Designing a minibinder for a bacterial RiboL-PSP-HEPN domain-containing protein

This site on a bacterial RiboL-PSP-HEPN domain-containing protein mixes positively charged arginines and lysines with aromatic rings, prolines and loop backbone. A binder has to cover the nonpolar parts while leaving the polar groups either partnered or open to water. All structures and binding outcomes here are computed, and none comes from a laboratory measurement.

Target sequence: MFINLLKFMPSRSVQAFRDNIVDVDRLIVSHAQLRDGSPGKKGLGHITRSGIVMLCAAWELYLELICVEAAKYFCLKCQSPDQLPIRVQKELSKMAKESKHELKPLEFAGNGWKNVFITHVEDLCNTINTPKAGPINELFNRSIGLELISDSWSCGKDQINNFVSIRGDIAHRGRHADYIKISLLQDYRALIYNATIETDNTVSEYLALKTPGKHKPWRVTS

Starting minibinder, 84 residues: MDVDEFMDRAFAQSADEAAELIASGRLDLDSPDDLRAFRDRQVARTQREAAAAFTDPDDKAGVEWQIETMRENLIHYIKRVANR

Predicted starting complex, target first:
């Protein structure tokens, strides 16, 4: 029924995440079809491992996109950089003070601080190498001032860290990472999807608290 | 009415209208042009109603952002729900 499902609109970043996990869902379906259509045949681990890699890539991209989306919301709602979270103010101030470009402070003039801020967030996103809880918490704190985003994850940060470690094991061991069964992919798909929704809702609540007007920019339930 | 309540109602209205048009065969889920035309009508109506409903600058900025979020999400949402 449309009415009950339309109470909330997610971020643009969650919508991109949903699009990016379509192939994970297709791999899960393909695994089931190939298993059922090939009596006695084994060796579907390439599908399972590919699913883990794709899911991790979707998770990493979501985290980067939501930080940029949140920064753009700050740029919409704030008239000057002194309305940004104090950690973000410190990050931008440090950039101006420590730049070798002597005219760097002039780039902040007028609305110029908005472009500097967005570029700063994009640069921070480019430095993330492993989307474990520690680096994620640092990214969100430095980019938008949100501390301990990992506290929003009902699964706990250890489960996220384990998932990312499994992706790393695939990269190191290749086909010899043979412990990765289809049920593990299905479990992590659900786990990461839930963590994405929880992150999205927490960011929306944070933006409402930290911007004029106190409005949530988006809402999501599933 | 606050911005959140306004947008919840606007989105629900769009969803109800989409359901009616799909059921009557007047909105073709396989036609990108039909979906875009429907989306644009919903956004335009919501923009007009928001302009009449809100005068505070913070409310105006907030509802403008949420209308753009609706523009980005409405087609995806309709397709996802209609698969079931």
């Amino acid at each position: 029924m449309f009415i009950n499902l339309l109470k909330f609109m997610p971020s643009r970043s969650v919508q991109a995440f949903r699009d990016n996990i379509v192939d994970v869902d297709r791999l899960i379906v393909s695994h089931a079809q190939l298993r059922d259509g090939s009596p006695g045949k084994k060796g579907l681990g390439h599908i399972t491992r590919s699913g883990i890699v794709m899911l991790c890539a979707a998770w990493e991209l979501y985290l980067e996109l939501i930080c940029v989306e949140a920064a753009k919301y700050f740029c919409l709602k704030c008239q000057s950089p002194d309305q940004l979270p104090i950690r973000v103010q410190k990050e931008l101030s440090k950039m101006a003070k420590e730049s070798k470009h002597e005219l760097k402070p002039l780039e902040f003039a007028g609305n110029g601080w908005k472009n500097v801020f967005i570029t700063h967030v994009e640069d921070l996103c480019n430095t993330i190498n492993t989307p474990k809880a520690g680096p994620i918490n640092e990214l969100f704190n430095r980019s938008i001032g949100l501390e301990l985003i990992s506290d929003s994850w009902s699964c706990g940060k250890d489960q996220i860290n384990n998932f990312v470690s499994i992706r790393g094991d695939i990269a190191h061991r290749g086909r010899h990472a043979d412990y990765i069964k289809i049920s593990l992919l299905q479990d992590y798909r659900a786990l990461i999807y839930n963590a994405t929704i929880e992150t999205d809702n927490t960011v929306s609540e944070y933006l409402a608290l930290k911007t004029p007007g106190k409005h949530k920019p988006w809402r999501v339930t599933s | 009415m606050d911005v959140d309540e306004f947008m919840d109602r606007a989105f629900a209205q769009s969803a109800d209208e989409a359901a009616e048009l799909i059921a009557s065969g007047r909105l073709d889920l396989d036609s990108p042009d039909d979906l875009r035309a429907f989306r644009d009508r919903q956004v335009a109506r919501t923009q007009r109603e928001a302009a009449a409903a809100f005068t505070d600058p913070d409310d105006k900025a907030g509802v403008e952002w949420q209308i753009e979020t609706m523009r980005e999400n409405l087609i995806h949402y309709i397709k996802r729900v209609a698969n079931r």

The binder's A19, in helix 1, rests against target F2. Is A to E at position 19 worth making? Not for binding, as no change is expected. The glutamate keeps the F2 contact and hydrogen-bonds to the backbone of target M1, while binder M70 loses touch with target M9. The gains and losses may cancel, and the starting design remains the current lead.

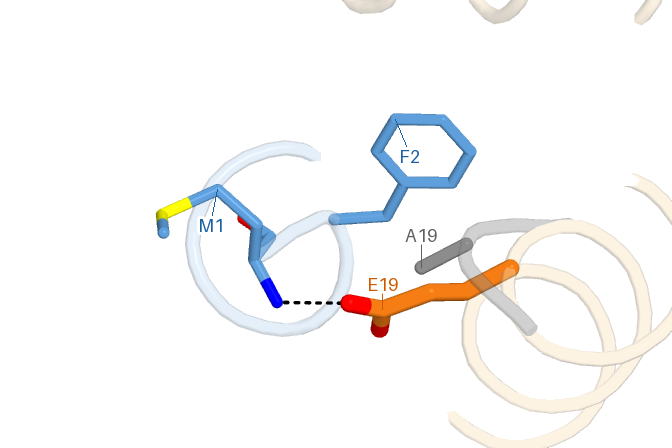
A to E at position 19, with the old side chain in gray, the new one in orange and target M1 and F2 in blue. Here and below, any dashes link polar atoms that lie close in one sampled model; some don't hold up in repeat predictions, and the text doesn't count them.

In helix 3, binder T69 grazes target M9, P10, R12 and P217, and binder E72 lies against R12. What happens with T to V at position 69 plus E to W at position 72? Predicted binding is roughly unchanged, so neither is kept. The valine meets target M9 and W218, and the tryptophan stays on R12. Binder M70 again loses M9, perhaps offsetting the added nonpolar contact.

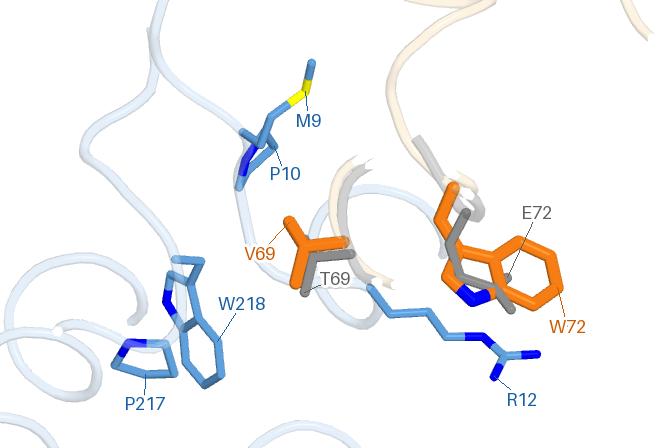
T to V at position 69 and E to W at position 72, with target M9, P10, R12, P217 and W218.

Binder D4, in helix 1, forms a salt bridge with target R219. If the current lead acquires D to Q at position 4, which way does binding move? Upward, the prediction says, and this candidate becomes the current lead. The neutral glutamine still lies against R219, without the salt bridge. Elsewhere, binder T69 gains a hydrogen bond to target R12 and binder N73 loses one to the backbone of target P10. These contacts do not clearly explain the gain.

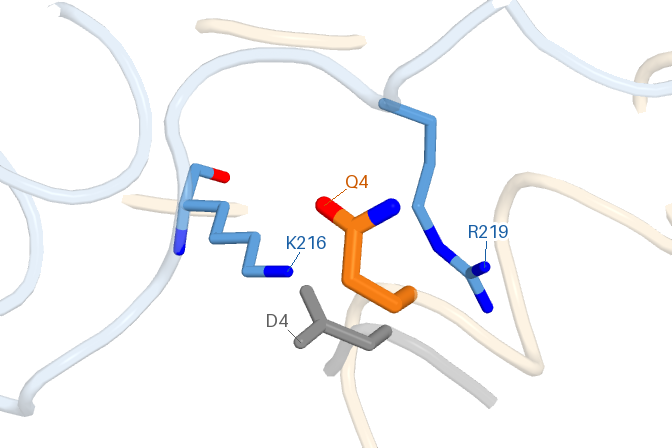
D to Q at position 4, with target K216 and R219.

Binder W65, in helix 3, nestles among target E69, K72, Y73, L76 and P217. Is there any benefit from W to F at position 65? None: it is predicted to be a severe liability, and tryptophan stays. The candidate cannot be placed reliably on the target, so its contacts are unknown. The smaller ring probably cannot span a patch formed by both helix and loop.

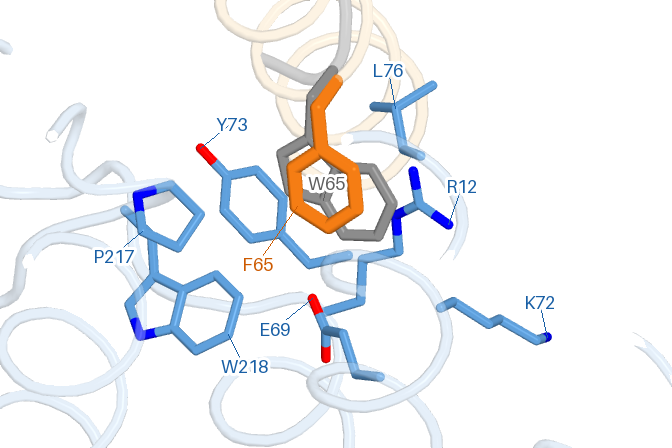
W to F at position 65, with target residues including E69, K72, Y73, L76 and P217.

Binder H76, in helix 3, touches target Q15. Would H to S at position 76 strengthen the grip? No, modelled binding stays roughly where it is, and the mutation is dropped. Serine makes no lasting target contact, which suggests that touching Q15 from here contributes little.

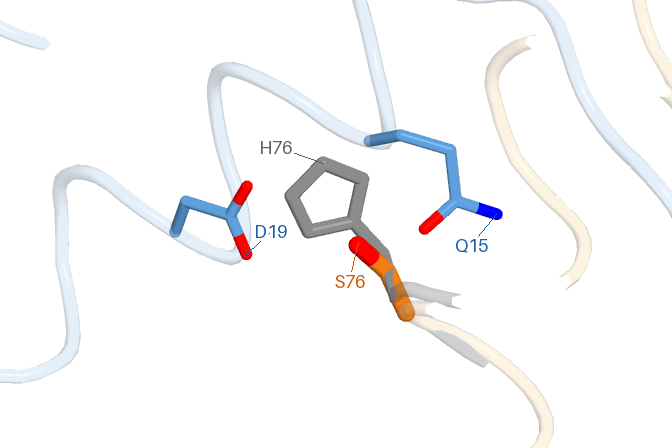
H to S at position 76, with target Q15 and D19.

Binder E68, in helix 3, only brushes target R12. Is E to D at position 68 worthwhile? No change in binding is expected, so the current lead stands. Aspartate brushes R12 too, and shortening a marginal side chain while keeping its charge probably alters little.

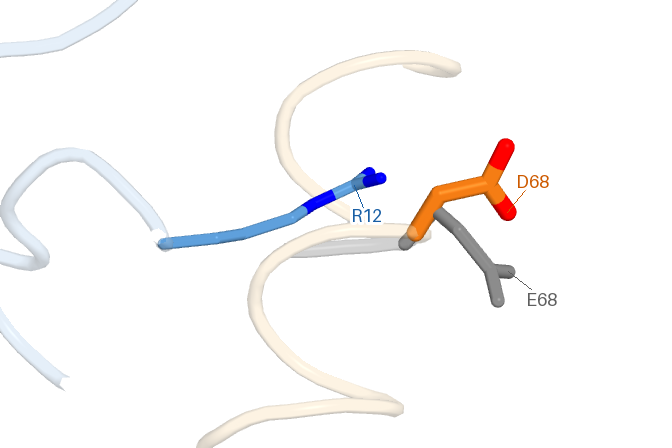
E to D at position 68, with target R12.

Binder I22, in helix 1, has no consistent contact with the target. What does I to V at position 22 do to binding? Very little, by the prediction, and it is not kept. The smaller valine also stays off the target. Binder N73 regains its hydrogen bond to target P10 while binder T69 loses its bond to target R12, plausibly an even trade.

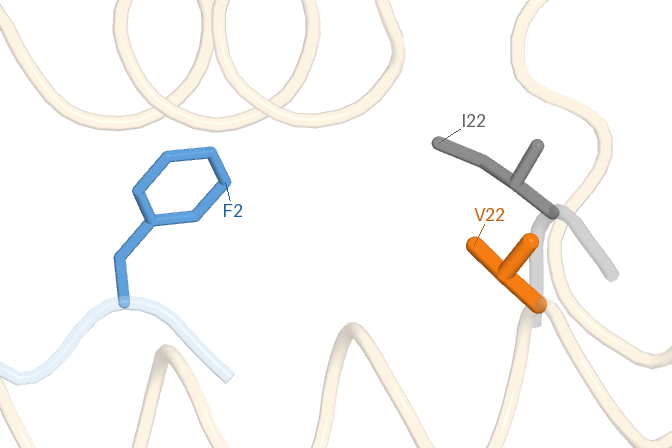
I to V at position 22, with target F2.

Binder V3, in helix 1, leans on target H215, and binder H76 on target Q15. With V to L at position 3 and H to L at position 76, which way would binding move? Probably nowhere: the prediction is flat, and neither is carried forward. L3 keeps the H215 contact, L76 just grazes target D19, and the backbone of binder W65 gains a hydrogen bond to target R12. Neither leucine appears to cover much new surface.

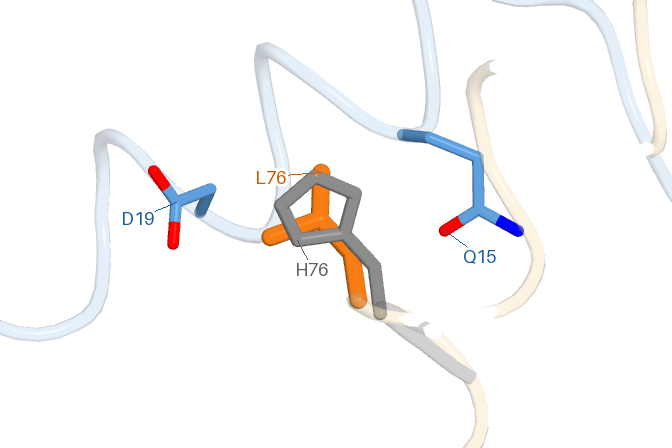
H to L at position 76, with target Q15 and D19.

Binder Q66, in helix 3, hydrogen-bonds to the backbone of target K216 and sits against P217. Does Q to S at position 66 offer any benefit? Neither benefit nor harm is predicted, and glutamine stays. The short serine loses that bond and only skims target M9 and P217. Binder Q4 picks up contact with K216, which may compensate.

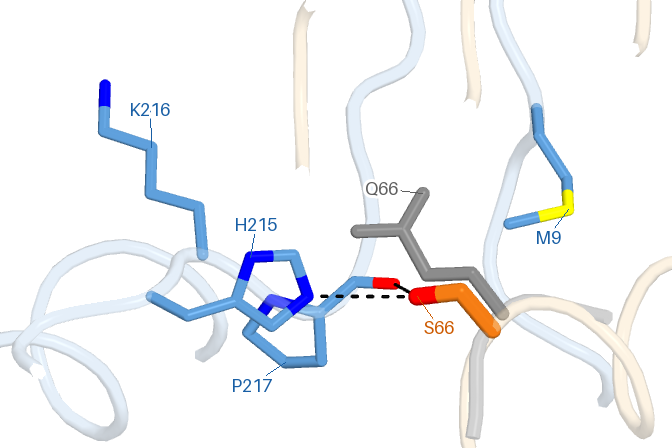
Q to S at position 66, with target M9, H215, K216 and P217.

Would Q to Y at position 66, replacing the same glutamine on target K216 and P217, tighten the hold? No, computed binding stays about level, and the current lead is unchanged. Tyrosine hydrogen-bonds to the backbone of target K216 and W218 and lies along both and P217, while binder M70 loses target M9. Since small and large side chains fare alike, this position seems tolerant, and extra contacts need not mean better predicted binding.

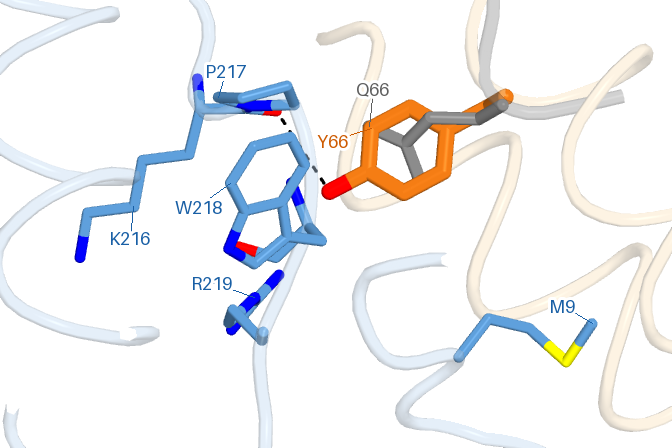
Q to Y at position 66, with target M9, K216, P217, W218 and R219.

Binder G62, in helix 3, scarcely reaches target K77. Is G to S at position 62 worth making? Probably, yes: a gain is predicted, and this candidate becomes the current lead. Serine hydrogen-bonds to target K77 and H215 and rests against the histidine. Its hydroxyl likely supplies a partner for polar groups that glycine, with no side chain, leaves unengaged.

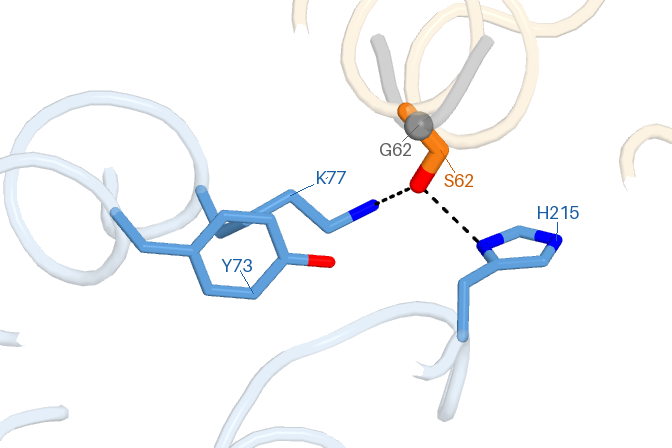
G to S at position 62, with target Y73, K77 and H215.

Binder A15, in helix 1, touches target L6. What happens with A to T at position 15? Predicted binding improves, and the mutation joins the current lead. Yet the threonine has no persistent target contact, and binder F11 also loses L6. The contacts do not explain this improvement.

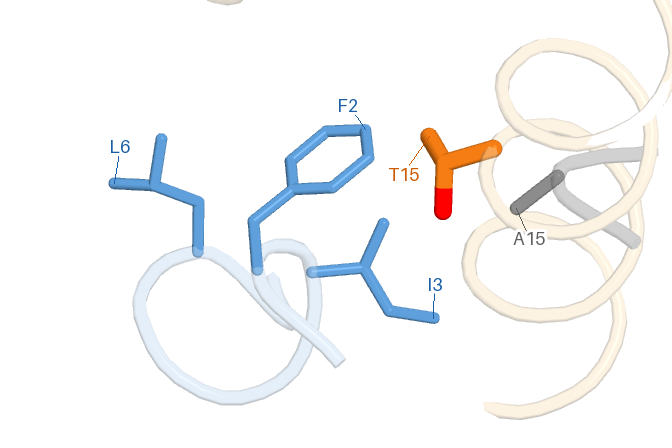
A to T at position 15, with target F2, I3 and L6.

In helix 1, binder Q4 lies against target R219, and binder F11 against target K7, F8 and M9. If the current lead takes Q to D at position 4 and F to Y at position 11, where does binding go? Sharply downward, by the prediction, and both are discarded. D4 hydrogen-bonds to R219 through its backbone, Y11 retains only M9, and binder R80 loses a salt bridge with target D19. The added hydroxyl may fit poorly where phenylalanine sits, but aspartate has already fared worse than glutamine at position 4, so the blame cannot be assigned to tyrosine alone.

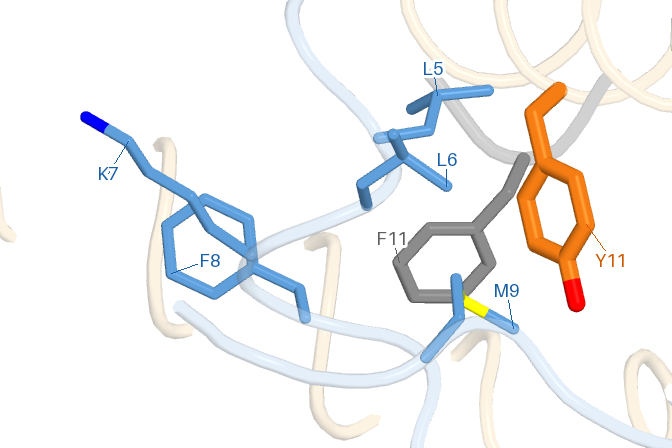
F to Y at position 11, with target L5, L6, K7, F8 and M9.

Binder M70, in helix 3, contacts target M9, while Q4 remains on target R219. Is there any benefit from Q to D at position 4 with M to I at position 70? None: the pair is a predicted liability and is not kept. D4 restores the R219 salt bridge and I70 still touches M9, but binder Q66 loses target P217. The result fits a preference for glutamine at position 4 despite the attractive charge pairing, although isoleucine may contribute.

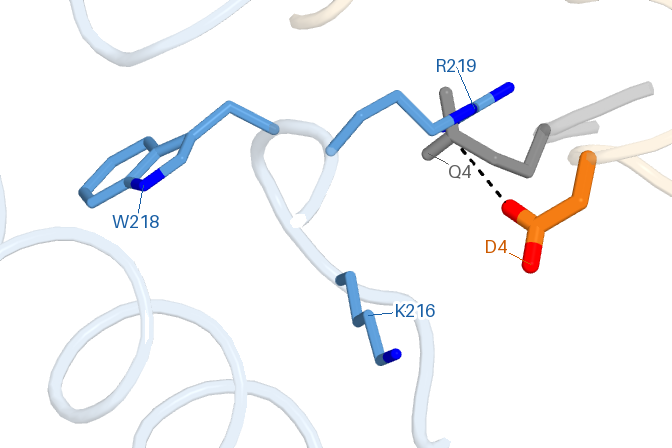
Q to D at position 4, with target K216, W218 and R219.

Binder A19 still rests against target F2. Would A to L at position 19 strengthen the grip? No, it weakens the modelled grip, so the current lead stands. Leucine finds no stable target contact, binder D58 and S62 lose their bonds to target K77, and binder R80 comes off target R18. These distant losses suggest a shift in how the binder sits. Size alone is an unlikely cause, since glutamate is tolerated here in the starting design.

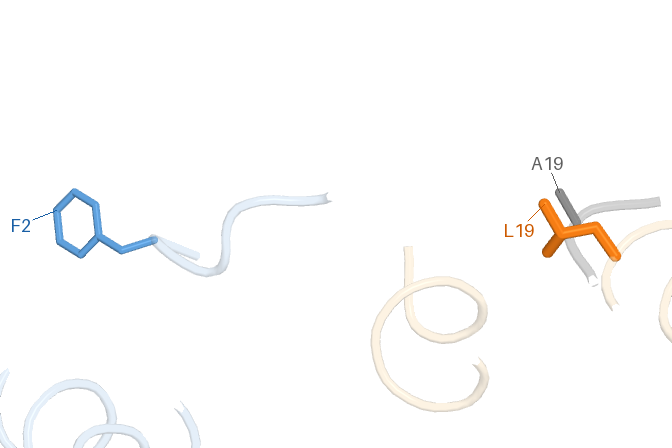
A to L at position 19, with target F2.

Binder S62 now hydrogen-bonds to target Y73, K77 and H215, and binder A19 touches target F2. Is A to G at position 19 with S to N at position 62 worth making? Probably, yes: binding is predicted to rise, and both enter the current lead. G19 gives up the F2 contact. N62 keeps the Y73 bond and stays against H215, trading the other hydrogen bonds for one to the backbone of target K216. The longer amide may link the target's helix and loop better, but neither mutation is tested alone.

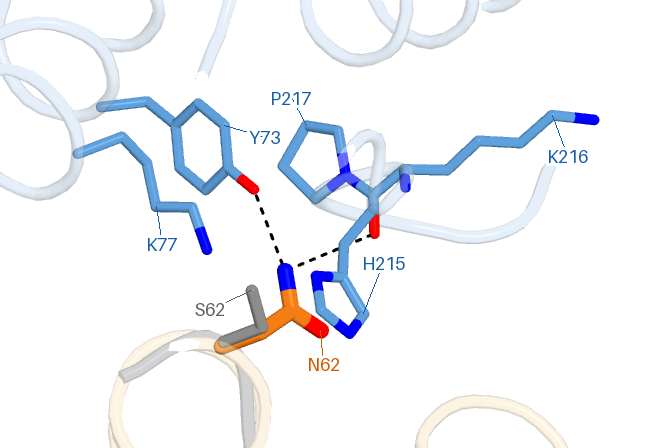
S to N at position 62, with target Y73, K77, H215, K216 and P217.

This candidate is the best overall, with a confidently modelled interface and far better predicted binding than the start. It carries D to Q at position 4, A to T at position 15, A to G at position 19 and G to N at position 62.

Final sequence: MDVQEFMDRAFAQSTDEAGELIASGRLDLDSPDDLRAFRDRQVARTQREAAAAFTDPDDKANVEWQIETMRENLIHYIKRVANR

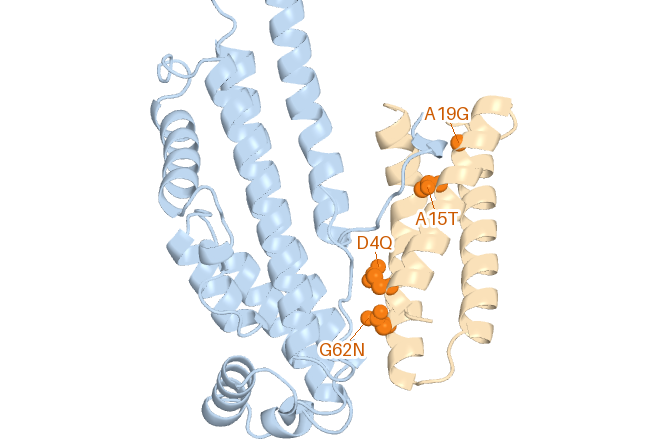
The final complex, with the target in pale blue, the binder in pale orange and side chains that differ from the start as orange spheres.

The predictions favor a binder whose helix 3 sets a large tryptophan at position 65 against target K72, Y73, L76 and P217, with a compact hydrogen-bonding side chain, serine or asparagine, at position 62 near target Y73 and H215. In helix 1 they favor neutral glutamine at position 4 beside target R219 and, for unclear reasons, threonine at position 15. The best design also keeps phenylalanine at position 11 on target K7, F8 and M9, and salt bridges from binder D8, D58, E72 and R80 to target R219, K77, R12 and D19 respectively, though none of these is tested alone.

Binder positions 3, 22, 66, 68, 69, 72 and 76 accept the mutations tried without predicted gain. The predictions argue against phenylalanine at position 65, leucine at position 19 and aspartate at position 4, while tyrosine at position 11 and isoleucine at position 70 remain suspect, having been tried only alongside that aspartate.